A serine at the start of a short helix marks this site on the target, an acyl carrier protein from the Terrabacteria group. Beside it lie exposed aliphatic side chains, bordered by several glutamates and an arginine. A helical minibinder of 78 residues was mutated against this surface, and each mutant was compared with the best design so far, called the reference. Every structure described here, and every gain, loss or lack of change in binding, was computed rather than measured.

Target sequence: MFDRVRSIIQGYIQRDDLEITLDTDVLSDLGINSLELVELVCAFEMEFDREIPEKDIRQFVTVEDIVRYLEAIEA

Starting binder sequence: NINSPAAQTVKSYMGAAFLLALLRRIKGIGVESEERIKAILEGVQAIVQKLMEKLSPAEFGRALEALMDETIEEVKAQ

Predicted complex (target, then binder):
């Protein structure tokens, strides 16, 4: 799961200098704004063929939070 | 403080939830051009950023509700 999430994030942020780990903070470490977060969510929706409720986006504080969320909905 | 790290984080997630809802609404009314959708969302993100800088989380939430209605009316008029 982590490798799939990392690949999607890496494809969107185009930053070679950033190592993405489970502890990476989505907003502050990636340096993305609200629209860029929406674009990532849309990419996850396409990969997992699932709609992510708007209310659930606030759970995505770290990459680990994203990984655990996607594992729960894929199960 | 309206711009403490915690308040900025809350407003950033509120803005993201709002923009995702907006995206779904403009697709639902029939806007299919990806270029048009992107232009709308980028323009609205600029407004959202300015509102984040000057409003408390509560004021920001109310401003987003008004912005949703105004944006949808503008899109329908085109």
């Amino acid at each position: 799961m982590f490798d799939r999430v990392r690949s999607i994030i890496q494809g969107y942020i185009q930053r070679d200098d950033l190592e993405i780990t489970l502890d990476t903070d989505v907003l502050s470490d990636l340096g993305i704004n609200s629209l860029e977060l929406v674009e990532l969510v849309c990419a996850f929706e396409m990969e997992f063929d699932r709609e992510i409720p708007e209310k659930d986006i606030r759970q995505f504080v770290t990459v680990e939070d994203i990984v655990r969320y996607l594992e729960a909905i894929e199960a | 403080n309206i711009n403490s790290p915690a308040a900025q984080t809350v407003k950033s997630y509120m803005g993201a939830a709002f923009l995702l809802a907006l995206l779904r609404r403009i697709k639902g009314i029939g806007v299919e051009s990806e270029e048009r959708i992107k232009a709308i969302l980028e323009g609205v993100q600029a407004i959202v950023q300015k509102l984040m800088e000057k409003l408390s989380p509560a004021e920001f939430g109310r401003a987003l509700e008004a912005l949703m209605d105004e944006t949808i009316e503008e899109v329908k008029a085109q």

In the starting model, the binder's first helix supplied most of the interface. Its Ser12, Ala16 and Leu19 gathered around that serine, target Ser34, while Tyr13 and Leu20 covered neighbouring hydrophobic residues and Arg24 reached the glutamates. From the second helix, Leu41 and Gln45 rested against target Leu35, and Lys38 paired with target Glu39.

## Mutant 1: positions 39, 54 and 62

Consider A39S+K54R+R62K. Relative to the starting design, predicted affinity was neither raised nor lowered. Binder positions 39 and 54 in the second helix and 62 in the third made no lasting contact with the target before or after mutation, which probably explains their tolerance. The starting design remained the reference.

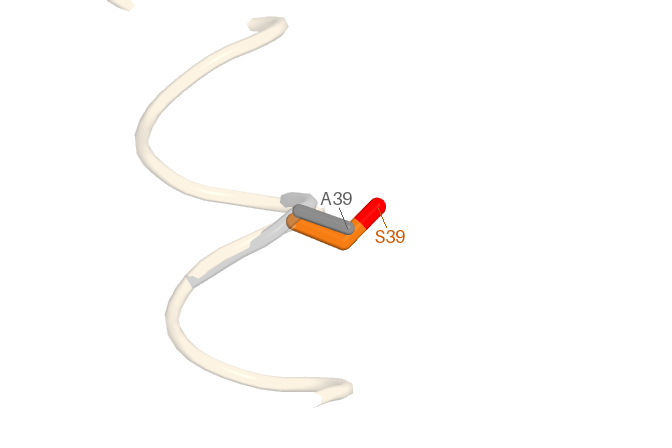
A39S, with no target residue near enough to draw; close-ups show the old side chain in gray, the new one in orange and target residues in blue. The close-ups each come from a single predicted structure, whose polar contacts are dashed; the text counts only contacts that most of the models share.

## Mutant 2: along the first helix

With S12E+A17P+A21K in place, the binder was predicted to fall far short of the reference. Glu12 added hydrogen bonds to target Ser34, Pro17 touched target Glu54 and Arg58, and Lys21 lay against Glu54 as alanine had, but binder Tyr13 lost contact with target Ile57. Proline lacks the amide hydrogen that a helix uses and may have strained this one, although its effect was not isolated.

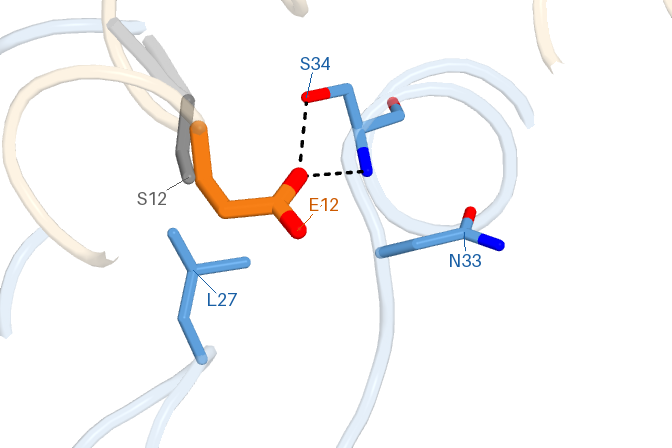
S12E beside target Leu27, Asn33 and Ser34.

## Mutant 3: glutamate at position 17

Mutant A17E was computed to be affinity-enhancing. The binder's alanine had simply rested against target Glu54. Glutamate kept that contact and added a salt bridge to target Arg58, a pairing that apparently outweighed any cost of placing an acid near Glu54. This mutant became the reference.

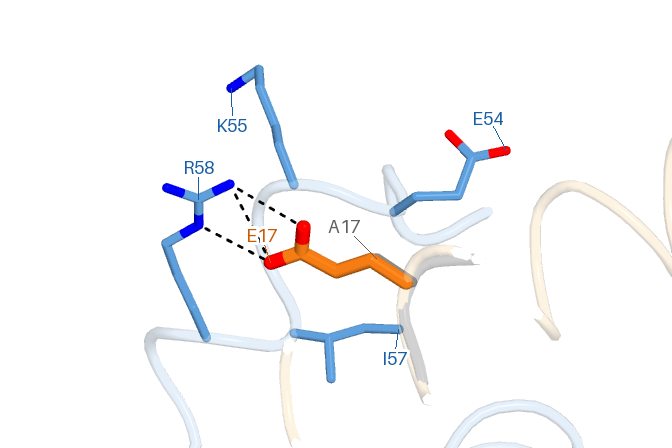
A17E with target Glu54, Lys55, Ile57 and Arg58.

## Mutant 4: lysine at position 17

In this binder, E17K sharply reduced predicted binding. Lysine still lay against target Glu54 but formed no salt bridge with it, and the bridge to Arg58 disappeared. Binder Gln45 also lost its hydrogen bond to the backbone of target Leu35. Although position 17 had neighbours of both charges, the arginine seemed to be the more accessible partner.

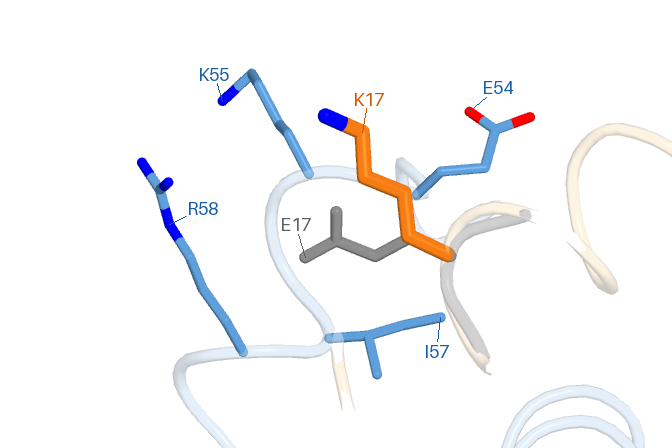
E17K among target Glu54, Lys55, Ile57 and Arg58.

## Mutant 5: a side chain at position 15

Introducing G15N into the first helix decreased the binder's modelled affinity. Glycine had only grazed target Ser34, whereas asparagine pressed against it and formed a hydrogen bond. Meanwhile, the bond between binder Gln45 and the target Leu35 backbone was lost. A new hydrogen bond must repay the cost of stripping water from its partners, and this one may also have disturbed the fit nearby.

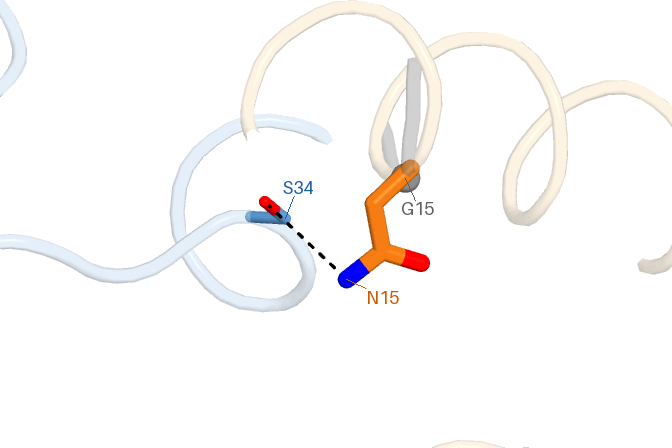
G15N next to target Ser34.

## Mutant 6: arginine at position 19

Consider next L19R, for which predicted affinity dropped far below that of the reference. This first-helix leucine had covered target Ser34 and Leu35. The mutant could not be placed reliably on the target, so its contacts are unknown, but a charged group would plausibly be a poor substitute against the hydrocarbon of Leu35.

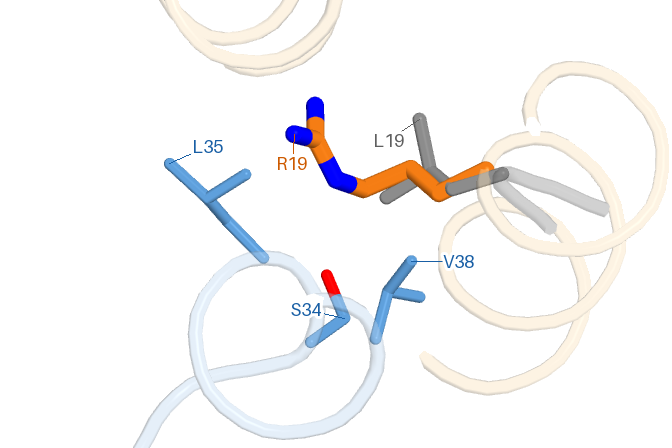
L19R with target Ser34, Leu35 and Val38.

## Mutant 7: positions 12, 13 and 17

Carrying S12H+Y13M+E17Q, the binder was expected to underperform the reference by a wide margin. His12 kept the backbone hydrogen bond to target Ser34. Met13 retained target Leu27, Leu37 and Arg58 and reached Val61, but gave up the tyrosine's contacts with Ile57 and Phe60, including a hydrogen bond to the Phe60 backbone. Gln17 replaced the salt bridge to Arg58 with a hydrogen bond. Either loss could have mattered.

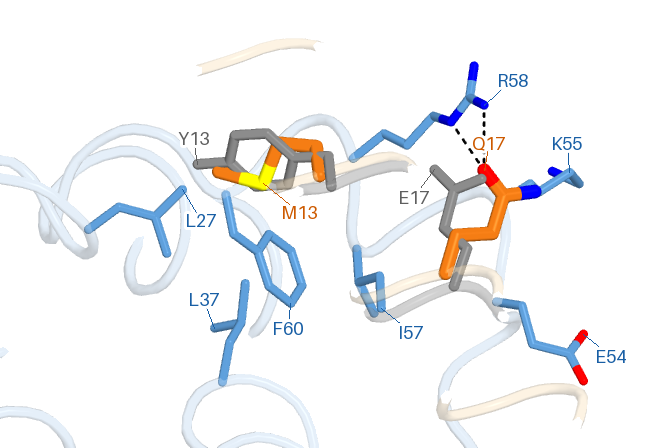
Y13M and E17Q with target residues including Leu27, Leu37, Ile57, Arg58 and Phe60.

## Mutant 8: positions 13, 16 and 17

Mutant Y13N+A16E+E17D was predicted to be strongly affinity-lowering. Asn13 kept none of the tyrosine's contacts. Glu16 and Asp17 both paired with target Arg58, but Asp17 also came close to the like charge of target Glu54. The binder shifted, bringing its Leu23 onto target Val38 and Cys42 while its Leu20 left target Ile57. The salt bridges evidently did not make up for the combined disruption.

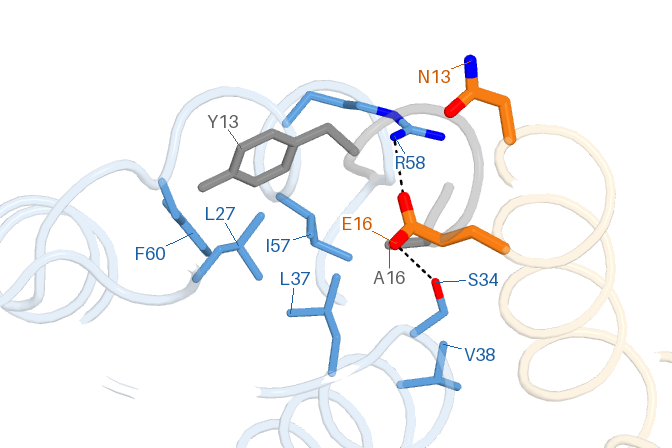
A16E and Y13N with target residues including Ser34, Leu37, Arg58 and Phe60.

## Mutant 9: aspartate at position 17

On its own, E17D greatly reduced computed binding. Aspartate preserved the salt bridge to target Arg58 but, being one methylene shorter, no longer lay against target Glu54. Charge alone was therefore insufficient. Glutamate's length probably allowed both interactions at once, although the visible change was small for so large a penalty.

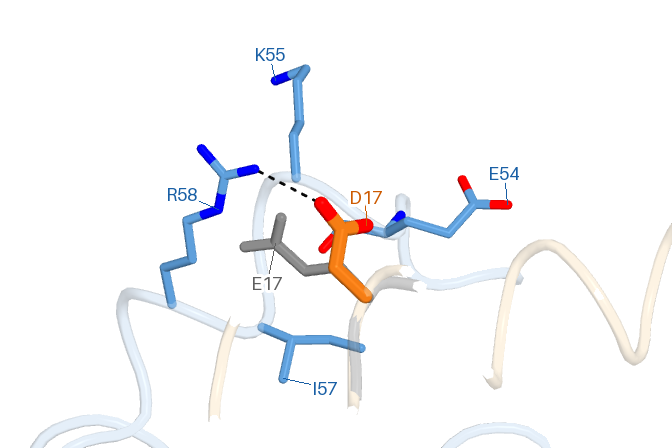
E17D near target Glu54, Lys55, Ile57 and Arg58.

## Mutant 10: methionine at position 16

Introducing A16M caused a large decrease in predicted affinity. Alanine had fitted against target Ser34 and Leu37. Methionine instead contacted target Leu37 and Ile57, the very residues that binder Tyr13 now lost, and binder Gln45 gave up its hydrogen bond to target Leu35. The larger side chain appeared to compete with its own neighbour for the same surface.

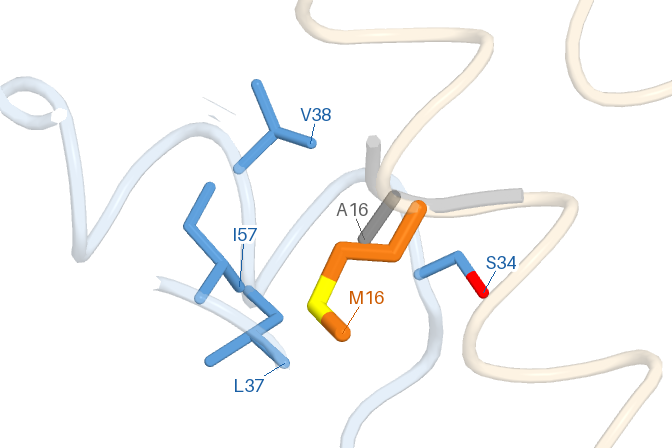
A16M with target Ser34, Leu37, Val38 and Ile57.

## Mutant 11: positions 16, 20 and 45

Consider A16S+L20R+Q45L. Relative to the reference, modelled affinity was much lower, and no dependable binding geometry emerged. Binder Leu20 had lain against target Val38, Glu54 and Ile57, a partly hydrophobic setting that might resist arginine. However, Ser16 added polarity beside target Leu37, and Leu45 could not reproduce glutamine's side-chain hydrogen bonding, so no single cause could be assigned.

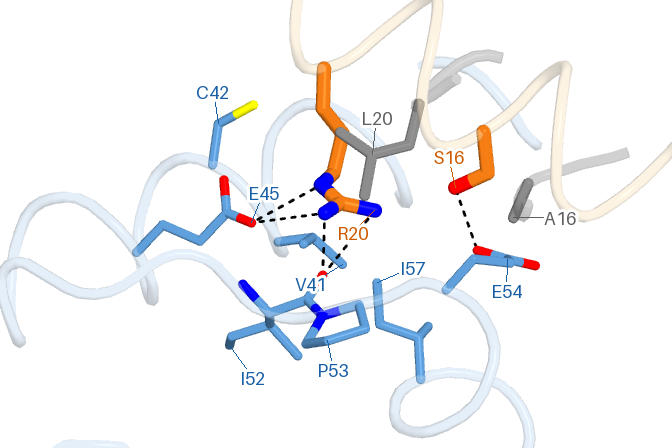
L20R and A16S with target residues including Val41, Glu45, Glu54 and Ile57.

## Mutant 12: positions 9, 12 and 62

With T9V+S12T+R62K in place, the binder appeared to match the reference in predicted affinity. Val9, like the threonine before it, only brushed target Leu27, and position 62 stayed out of the interface. Thr12 preserved the backbone hydrogen bond to target Ser34 and gained contact with Leu27, while binder Arg24 lost its salt bridge to target Glu51. These changes may have been minor or may have cancelled. The A17E design remained the reference.

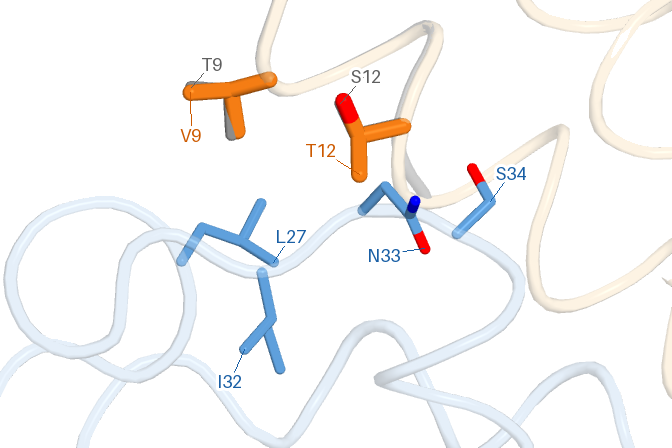
S12T and T9V beside target Leu27, Ile32, Asn33 and Ser34.

## Mutant 13: positions 20, 23 and 45

Mutant L20K+L23I+Q45S was computed to lower affinity severely, and its position on the target was uncertain. In the reference, binder Leu23 had only skimmed target Val38 and Cys42, whereas Leu20 and Gln45 were well engaged. As in mutant 11, a charge at position 20 came together with removal of Gln45. Both are plausible causes, and neither mutant separated them.

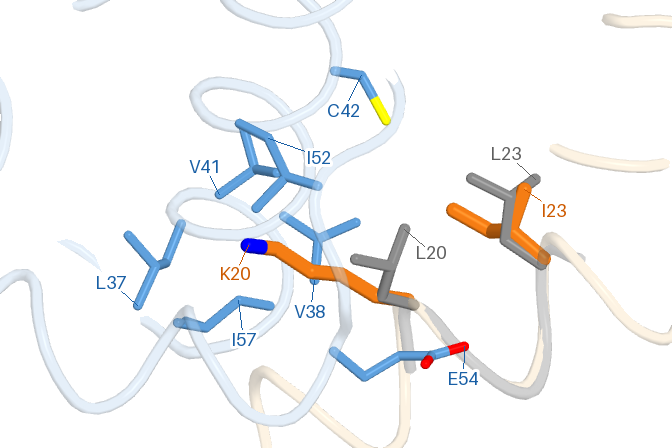
L20K and L23I, laid onto the reference's pose, with target residues including Val38, Cys42, Glu54 and Ile57.

## Mutant 14: positions 9, 15 and 16

In this binder, T9Y+G15P+A16R reduced predicted binding steeply. Neither Tyr9 nor Pro15 held a contact with the target, and Arg16, though still touching target Ser34, sat near the like charge of target Arg58. The binder moved, its Tyr13 leaving target Leu27 and Leu37 and its Ser12 losing the bond to Ser34. Crowding, repulsion and a proline within the helix could each have contributed.

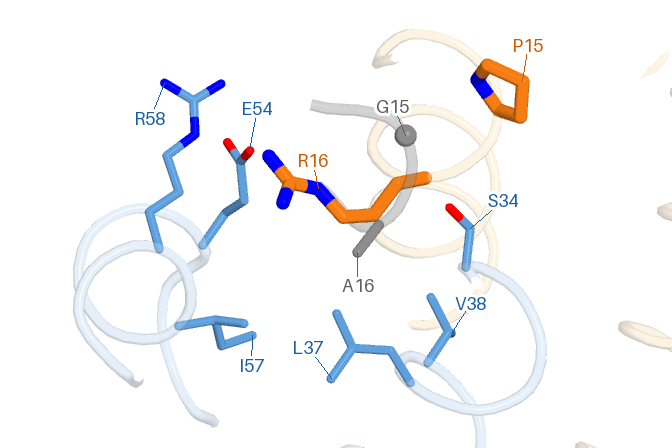
A16R and G15P with target residues including Ser34, Leu37, Ile57 and Arg58.

## Mutant 15: valine at position 24

Introducing R24V greatly decreased the binder's expected affinity. From the far end of the first helix, arginine had formed salt bridges with target Glu45, Glu51 and Glu54 and a hydrogen bond to the backbone of Ile52. Valine made no stable contact at all. This acidic corner seemed to call for the reach, charge and hydrogen-bond donors that arginine provides.

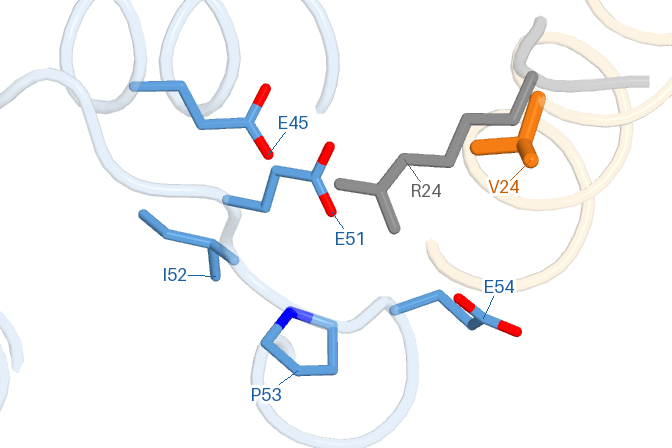
R24V with target Glu45, Glu51, Ile52, Pro53 and Glu54.

## Mutant 16: positions 2, 12 and 52

Consider I2P+S12T+M52I. Predicted affinity rose above that of the reference. Thr12 kept the backbone hydrogen bond to target Ser34 and now nestled against both Leu27 and Ser34. Pro2, in a loop, stayed clear of the target, and Ile52 in the second helix grazed Ser34 as methionine had. Binder Gln45 gained contact with target Asn33, while binder Lys38 lost its bridge to target Glu39.

Threonine's extra methyl group may have helped, but S12T had brought no net gain in mutant 12, so the credit belongs to the combination. All three mutations joined A17E in the new reference.

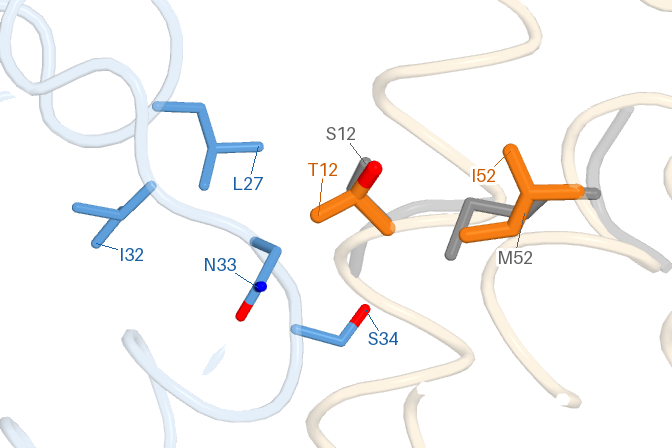
S12T and M52I near target Leu27, Ile32, Asn33 and Ser34.

## Mutant 17: positions 17, 23 and 41

With E17M+L23R+L41M in place, the binder was predicted to underperform the new reference. Met17 spread over target Glu54, Lys55 and Arg58 but could form no salt bridge. Arg23 made closer contact with target Cys42, and Met41 covered target Leu35 as leucine had. Loss of the charge pair is a likely explanation, given the earlier results at position 17, though it was not isolated here.

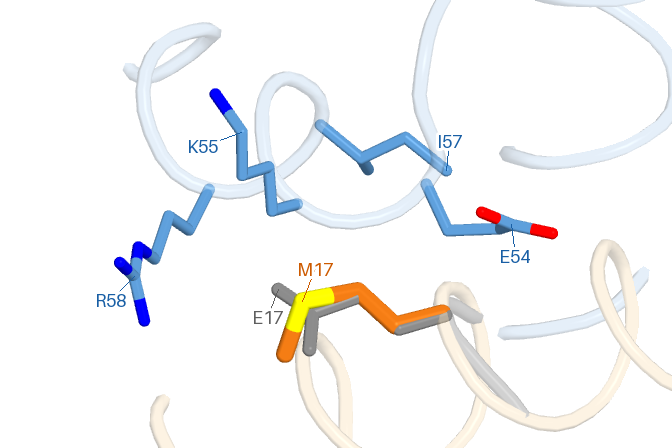
E17M beside target Glu54, Lys55, Ile57 and Arg58.

## Mutant 18: lysine at position 23

Mutant L23K was modelled as affinity-preserving. Lysine leaned on target Cys42, which leucine had scarcely reached. Binder Lys38 regained its bridge to target Glu39, and binder Glu17 and Glu42 picked up contacts with target Lys55 and Leu35, respectively, without a net benefit. Position 23 probably lay near enough to the rim for a charge to stay solvated. The mutation was not carried forward.

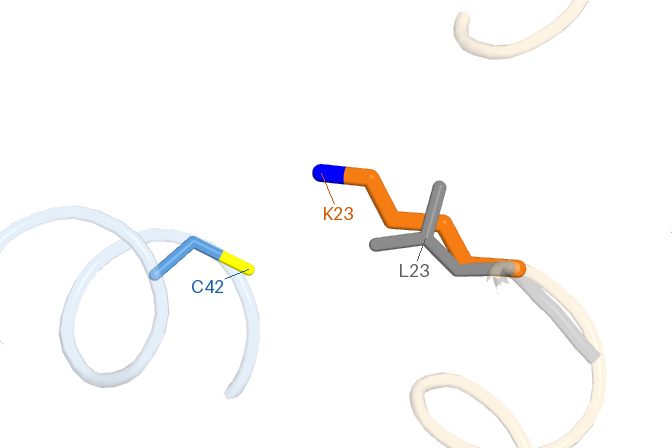
L23K next to target Cys42.

## What the target asked of a binder

The best design overall was mutant 16, which carried I2P+S12T+A17E+M52I. It was predicted to bind better than the starting design, and its interface was modelled with confidence.

Final binder sequence: NPNSPAAQTVKTYMGAEFLLALLRRIKGIGVESEERIKAILEGVQAIVQKLIEKLSPAEFGRALEALMDETIEEVKAQ

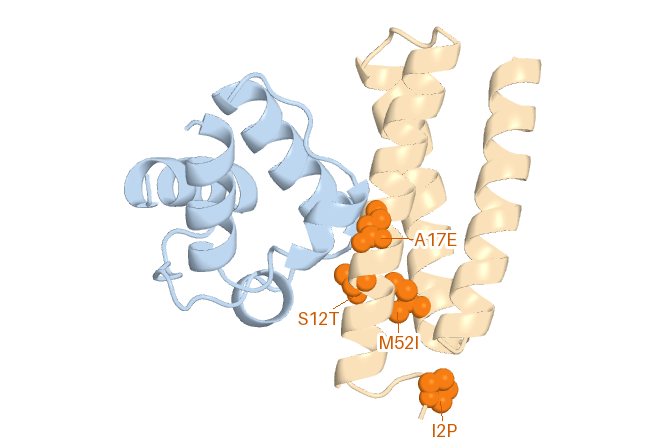
The whole final complex, with the target in pale blue, the binder in pale orange and side chains that differ from the start as orange spheres.

The predictions favoured a helix that fitted closely around target Ser34, with serine or threonine at binder position 12, glycine at 15 and alanine at 16. Larger binder residues covered the hydrophobic surface alongside: Tyr13 spanned target Leu27, Leu37 and Ile57 while bonding to the Phe60 backbone, Leu20 met Val38 and Ile57, and Leu19, Leu41 and Gln45 surrounded Leu35. Of these, only Leu19 was mutated alone, so the preferences at the others are less certain.

At the charged border, the models favoured glutamate at binder position 17 for target Arg58, and arginine at 24 for target Glu45 and Glu54. They argued against shortening or reversing the acid at 17, removing Arg24, adding bulk at 15 or 16, or placing a positive charge at 19. More tentatively, they disfavoured a positive charge at 20 and proline within the first helix. Added contacts were often no advantage, and the designs predicted to bind best kept this central arrangement intact.